Improving a minibinder against an insect calponin-homology domain

Target, from a calponin-homology (CH) domain-containing protein of Endopterygota: MDKEAQEWIETVLEFKFPGGETYEDVLKDGQVLCRLINKLKPGSVAKINESGGQFKMMENLNNFQKALKEYGVADVDVFQTVDLWEKKDISNVTNTIFALGRA

Starting design, a 90-residue minibinder: SRRKRELLEILEDLADVLERMAEQAETERARRDYESVVARMRAVLRNAERVSLQDVKEALGKVVEVAEKQAPGNSFNRLMAAILKRELAQ

Predicted starting complex, target first:
């Protein structure tokens, strides 16, 4: 499931995840996820934080989640920041990515 | 001090985030709460050389209070509050 989500993201963004990082670590700061939804619908996330501390990176995740809801992903399918940031439920993160792909 | 400097860096990073959260707040009460704490954080940052470690901790404590008022409605606020509580306990 995670591998399928990664391959889809890599195809949409025309980029490969670095070989030395885990799937969840690549996604953690929210930059890839924000780029993904912006590729599908330009302008979905107006600002992507590319530097700063942990709270600015968590803001990326928060903005991605808001953009998902506007894109039409049901609230129940949207992961919570803690699921990714503290690695509490990576399966939920992946399910959100699948939900985005079907919307 | 080293600890004061560390907390000031957190406070600076967080002020930008909370300012944007105030702009996006769904209620006037939430907006006012965020704006109030941002104003306090900016004042501490403007006076960084003169404020004590305790002054910085108090500003971050107000962030925890506002964040907890907005939880459970926002998992970002809940996680932010948990992280800040850990920092303040050190």
């Amino acid at each position: 499931m995670d591998k399928e989500a990664q391959e889809w993201i890599e195809t949409v963004l025309e980029f490969k995840f670095p070989g030395g990082e885990t799937y969840e670590d690549v996604l953690k700061d929210g930059q890839v996820l924000c780029r993904l939804i912006n590729k599908l619908k330009p302008g979905s996330v107006a600002k992507i934080n590319e530097s700063g501390g942990q709270f600015k990176m968590m803001e990326n995740l928060n903005n991605f989640q808001k953009a998902l809801k506007e894109y039409g992903v049901a609230d129940v399918d949207v992961f919570q920041t803690v699921d990714l940031w503290e690695k509490k439920d990576i399966s939920n993160v992946t399910n959100t990515i699948f939900a985005l792909g079907r919307a | 001090s080293r600890r004061k400097r560390e907390l000031l860096e957190i406070l600076e990073d967080l002020a930008d985030v909370l300012e944007r959260m105030a702009e996006q707040a769904e209620t006037e009460r939430a907006r006012r709460d965020y704006e109030s704490v941002v104003a306090r954080m900016r004042a501490v940052l403007r006076n960084a050389e003169r404020v004590s470690l305790q002054d910085v901790k108090e500003a971050l404590g107000k962030v925890v209070e506002v964040a907890e008022k907005q939880a459970p409605g926002n998992s970002f606020n809940r996680l932010m509050a948990a992280i800040l509580k850990r920092e303040l306990a050190q």

The site centres on a target helix that presents hydrophobic Phe55 and Met58 beside polar Lys56, Glu59, Asn62 and Lys66. Binder helix 1 covers Phe55 and the charged residues, while helix 4 covers Phe55 and Met58 and reaches across to target Thr81 and Val82. Every structure and binding effect here is computed rather than measured. Each candidate is made from, and compared with, the best design so far, called the working design.

The first candidate is Gln24Glu, on helix 1, where the glutamine hydrogen-bonds to target Lys66. Introduce it and you get no real shift in predicted binding, so it is not kept. Glutamate forms a salt bridge with the same lysine, but the extra attraction may be offset by the cost of drawing a charge out of water.

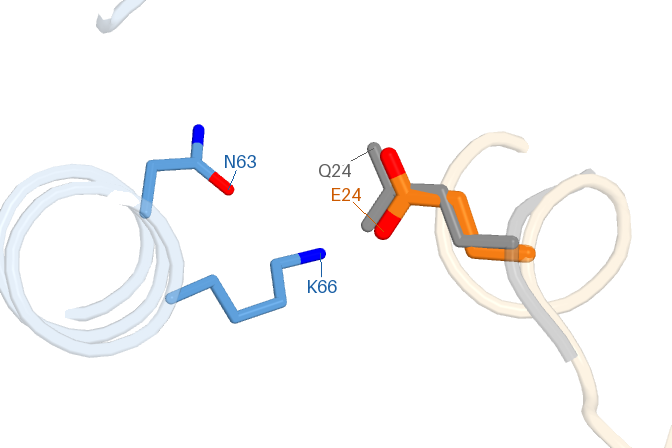
Gln24Glu beside target Asn63 and Lys66, with the old side chain gray, the new one orange and target residues blue. The close-ups each come from a single predicted structure, whose polar contacts are dashed; the description keeps to bonds found in a majority of the models.

Arg29Glu/Phe76Val changes a helix 2 arginine with no lasting target contact and a helix 4 ring lying against target Met58, Glu59 and Asn62. With the pair in place, predicted binding is weaker than for the working design. Val76 reaches only Asn62, and Glu29 stays out of the interface. Lost packing at 76 is the likelier cause, though the substitutions are not separated.

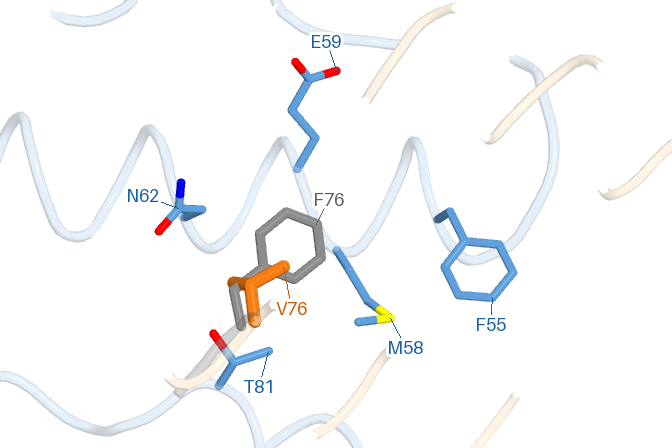
Phe76Val with target Phe55, Met58, Glu59, Asn62 and Thr81.

Asn74His/Leu84Phe alters a loop asparagine with no stable partner and a helix 4 leucine touching target Phe55. If it goes ahead, the working design is expected to remain the better binder by far. His74 finds no partner, and Phe84 still meets Phe55, but binder Asp13 and Val17 lose contacts with that residue. The larger ring may crowd this area, although the loop substitution could also contribute.

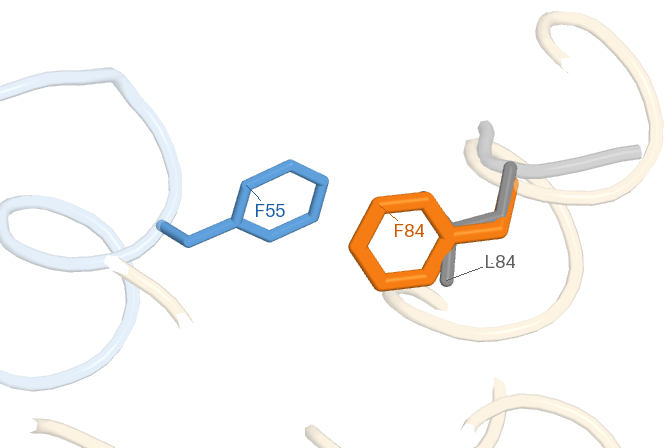
Leu84Phe next to target Phe55.

Leu14Arg replaces a helix 1 leucine that also rests on target Phe55. It yields a binder predicted to grip the target far less firmly, and no reliable bound arrangement emerges. The probable reason is that a long, charged side chain is costly to bury against an aromatic ring with no acid to pair with.

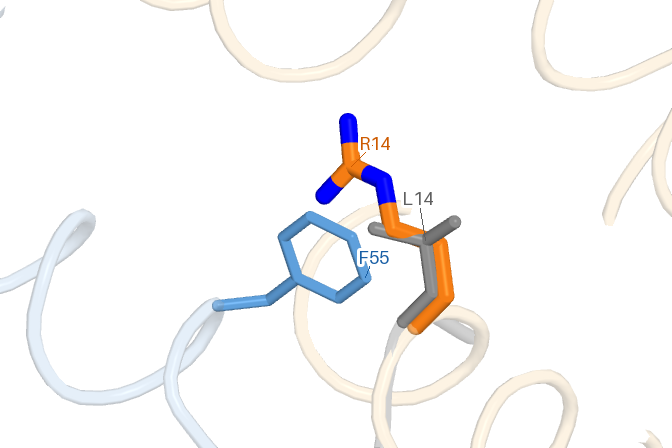
Leu14Arg next to target Phe55.

Pro72Glu sits in helix 3, where the proline makes no persistent target contact. When assessed, the candidate is predicted to perform like the working design, which stays unchanged. The glutamate does not engage the target either, which probably explains the tolerance.

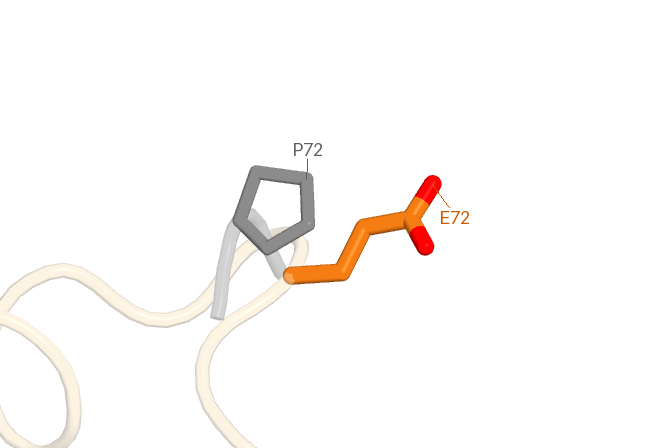
Pro72Glu, with no target residue near enough to draw.

Asp13Arg/Phe76Asn changes both contact helices. Binder Asp13 hydrogen-bonds to the backbone of target Gly53 and Phe55 and lies against Lys56, while Phe76 covers target Met58, Glu59 and Asn62. Introduce both substitutions and you get a steep decline in predicted binding. The binder can no longer be placed with confidence. Arginine cannot accept hydrogen bonds as aspartate does and may repel Lys56, while asparagine gives up the ring's surface, so either or both could be responsible.

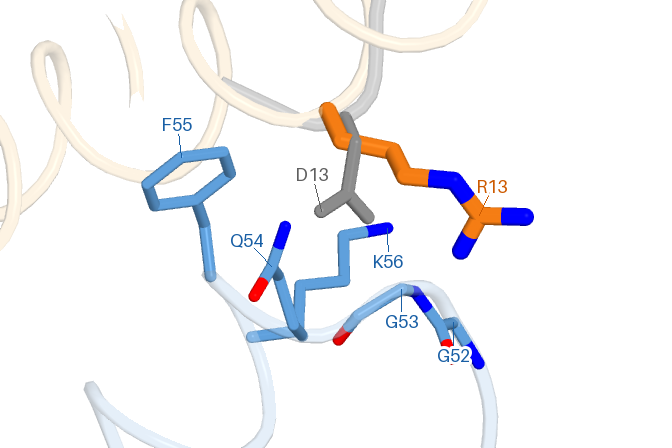
Asp13Arg, laid onto the earlier design's pose, with target Gly52 through Lys56.

Arg78Tyr replaces a helix 4 arginine that has no steady hold on the target at this stage. With tyrosine in place, computed binding is about the same, and the arginine stays. Tyr78 gains no contact, and binder Phe76 slips away from target Glu59 at no apparent cost.

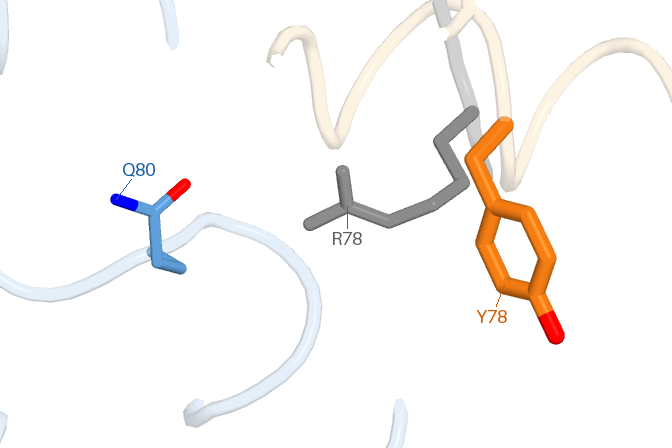
Arg78Tyr near target Gln80.

Val17Phe enlarges a helix 1 residue nestled among target Phe55, Lys56 and Glu59. If it goes ahead, the working design is predicted to be much the better binder. Phe17 touches only Glu59, binder Asp16 stops packing against Lys56, and binder Asp13 loses part of its hold on the target backbone. The ring is probably too bulky for helix 1 to seat properly.

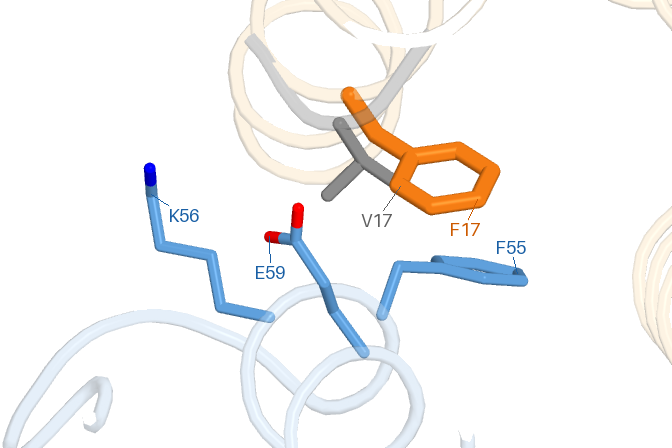
Val17Phe with target Phe55, Lys56 and Glu59.

Val17His puts a smaller, more polar ring in place of the same valine. This yields a binder modelled as gripping far less firmly than the working design. His17 only grazes target Glu59 and Asn62, and binder Asp13 and Asp16 suffer the same losses as with phenylalanine. That chemically different rings behave alike suggests size and shape are the problem.

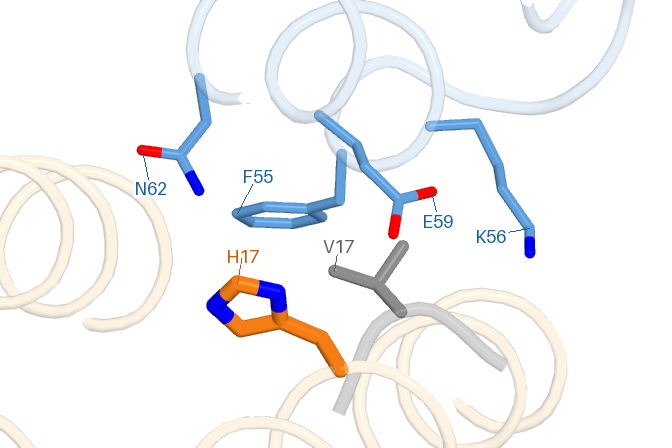
Val17His with target Phe55, Lys56, Glu59 and Asn62.

Asn74Ser/Ser75Thr changes the unengaged loop asparagine and a helix 4 serine that just brushes target Gln80. On assessment, its predicted binding matches the working design's, and neither substitution is kept. Thr75 hydrogen-bonds to Gln80, while Ser74 remains unpaired. The new bond may simply replace one made to water.

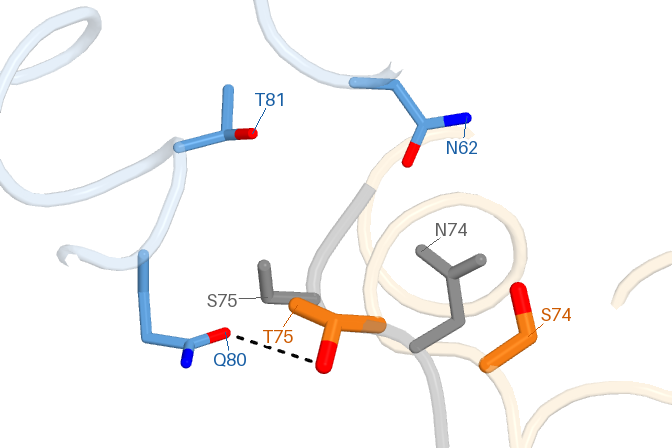
Ser75Thr and Asn74Ser with target Asn62, Gln80 and Thr81.

Ile10Leu/Asp13Val alters an isoleucine lying on target Phe55 and the aspartate that bonds to the target backbone, both in helix 1. Introduce the pair and predicted binding declines. Leu10 keeps the Phe55 contact, but Val13 only leans on Lys56. Farther along, binder Arg20 leaves target Lys47, and binder Gln24 loses its hydrogen bond to Lys66. Valine's lack of a hydrogen-bonding side chain is a plausible cause, though Leu10 cannot be cleared.

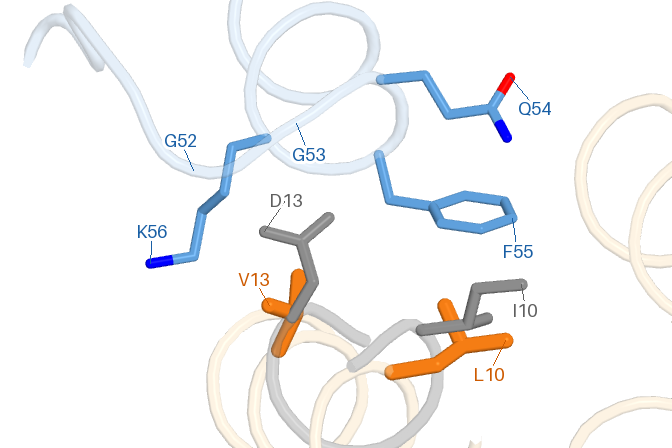
Asp13Val and Ile10Leu with target Gly52 through Lys56.

Val17Lys/Ile83Tyr replaces the valine beside target Phe55, Lys56 and Glu59, along with a helix 4 isoleucine touching target Phe55 and Met58. If it goes ahead, the working design is expected to bind far better than the candidate. No trustworthy complex is obtained, so there are no contacts to interpret. Both replacements are larger, which makes crowding around Phe55 a reasonable guess.

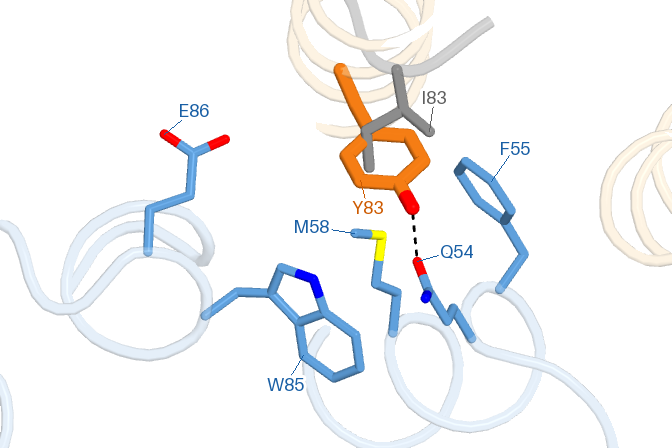
Ile83Tyr with target Gln54, Phe55, Met58, Trp85 and Glu86.

Ile83Thr swaps that same isoleucine for a smaller, more polar residue that is still beta-branched. It yields a binder predicted to grip more firmly, and this becomes the working design. Thr83 retains the contacts with target Phe55 and Met58, and binder Glu87 gains a hydrogen bond to target Gln54. Less bulk may let helix 4 settle more comfortably. Meanwhile, binder Asp13 loses its packing on Gly53 and its bond to the Phe55 backbone, Val17 leaves Phe55, and Arg20 approaches the like-charged target Lys56. These shifts also appear in poorer candidates, so they are unlikely to explain those declines alone.

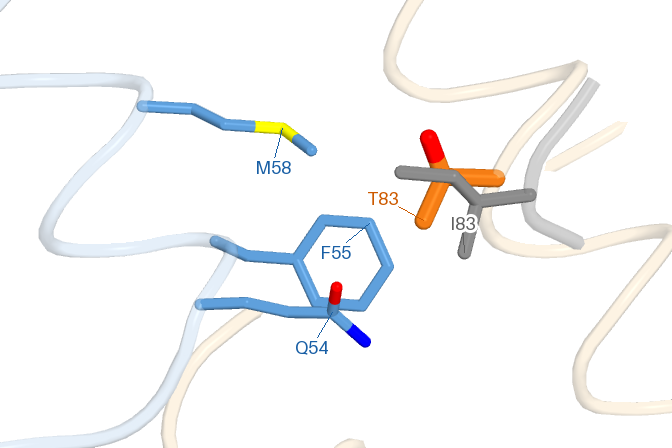
Ile83Thr with target Gln54, Phe55 and Met58.

Leu11Met/Phe76Thr, built on the Thr83 design, changes a helix 1 leucine outside the interface and the ring covering target Met58, Glu59 and Asn62. Once assessed, it is predicted to outperform the working design, and both substitutions are carried forward. Thr76 sits against target Met58, Asn62 and Thr81 and hydrogen-bonds to Gln65 and Thr81, with its backbone also bonding to Thr81. Its neighbours join in: binder Asn74 bonds to target Asn62, and Ser75 meets target Gln80 and bonds to the Thr81 backbone. Met11 makes no lasting contact, so this polar network is the likelier source of the gain, though neither substitution is tested alone.

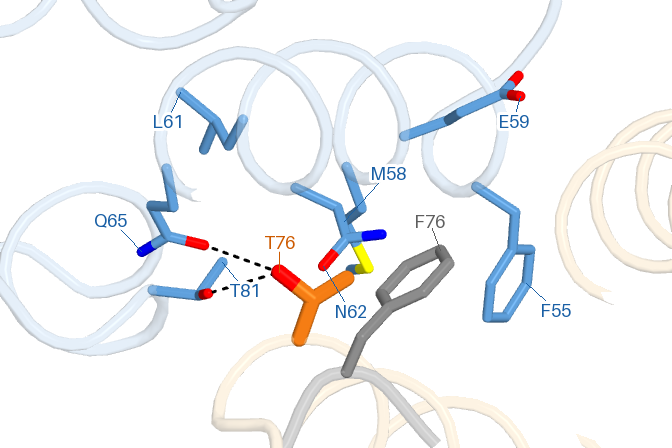
Phe76Thr with target residues including Met58, Asn62, Gln65 and Thr81.

Gln24Arg/Arg86Phe replaces the glutamine bonded to target Lys66 and a helix 4 arginine that now forms a salt bridge with target Glu86. Introduce both and you get a large drop in predicted binding. Arg24 brings positive charge close to Lys66, and Phe86 has no stable target contact. Added repulsion and lost attraction probably both count.

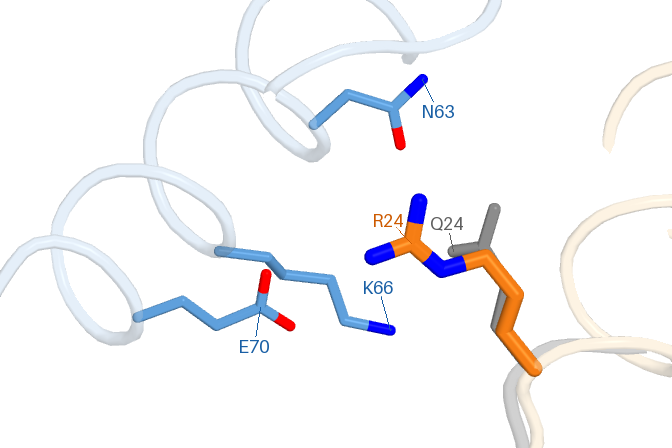
Gln24Arg with target Asn63, Lys66 and Glu70.

Thr76Val/Arg78Gln changes the threonine bonded to target Gln65 and Thr81, plus an arginine that in this working design hydrogen-bonds to target Gln80. With the pair in place, predicted binding is weaker, so it is dropped. Val76 preserves the packing but none of the hydrogen bonds, Gln78 lets go of Gln80, and binder Asn74 loses its bond to Asn62. Valine has nearly the shape of threonine, which points to the hydroxyl as important, although losing Arg78 may share the blame.

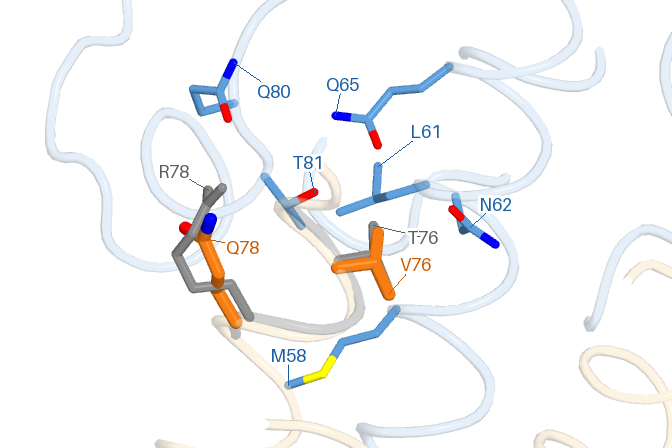
Thr76Val and Arg78Gln with target Met58, Leu61, Asn62, Gln65, Gln80 and Thr81.

The best design overall carries Leu11Met/Phe76Thr/Ile83Thr. It is predicted to bind far better than the starting design, with a confidently modelled interface.

Final sequence: SRRKRELLEIMEDLADVLERMAEQAETERARRDYESVVARMRAVLRNAERVSLQDVKEALGKVVEVAEKQAPGNSTNRLMAATLKRELAQ

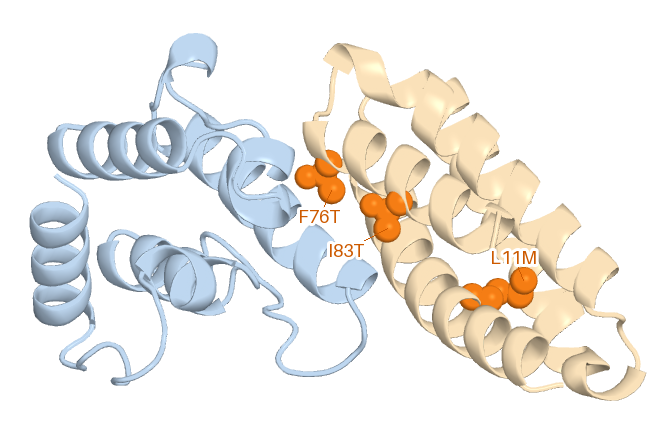
The whole final complex, with the target pale blue, the binder pale orange and the side chains changed by Leu11Met/Phe76Thr/Ile83Thr as orange spheres.

For this target, the predictions favor a snug, mostly hydrophobic surround for Phe55 and Met58, supplied by binder Ile10, Leu14, Leu79, Met80 and Leu84, with a small threonine at 83. Position 17 does best as a compact valine. At 76 they favor threonine, which can both pack and hydrogen-bond, supported by Asn74, Ser75 and Arg78 along the target's polar patch of Asn62, Gln65, Gln80 and Thr81.

Around that centre, they favor complementary polar groups: binder Asp13 and Asp16 at target Lys56, Arg20 at target Glu59, glutamine or glutamate at 24 facing target Lys66, Arg86 at target Glu86, and Glu87 at target Gln54. They argue most directly against arginine at 14 and rings at 17. On the less certain evidence of paired substitutions, also avoid aromatic bulk at 83 or 84, positive charge at 13 or 24, and giving up Asp13, Arg86 or the hydroxyl at 76.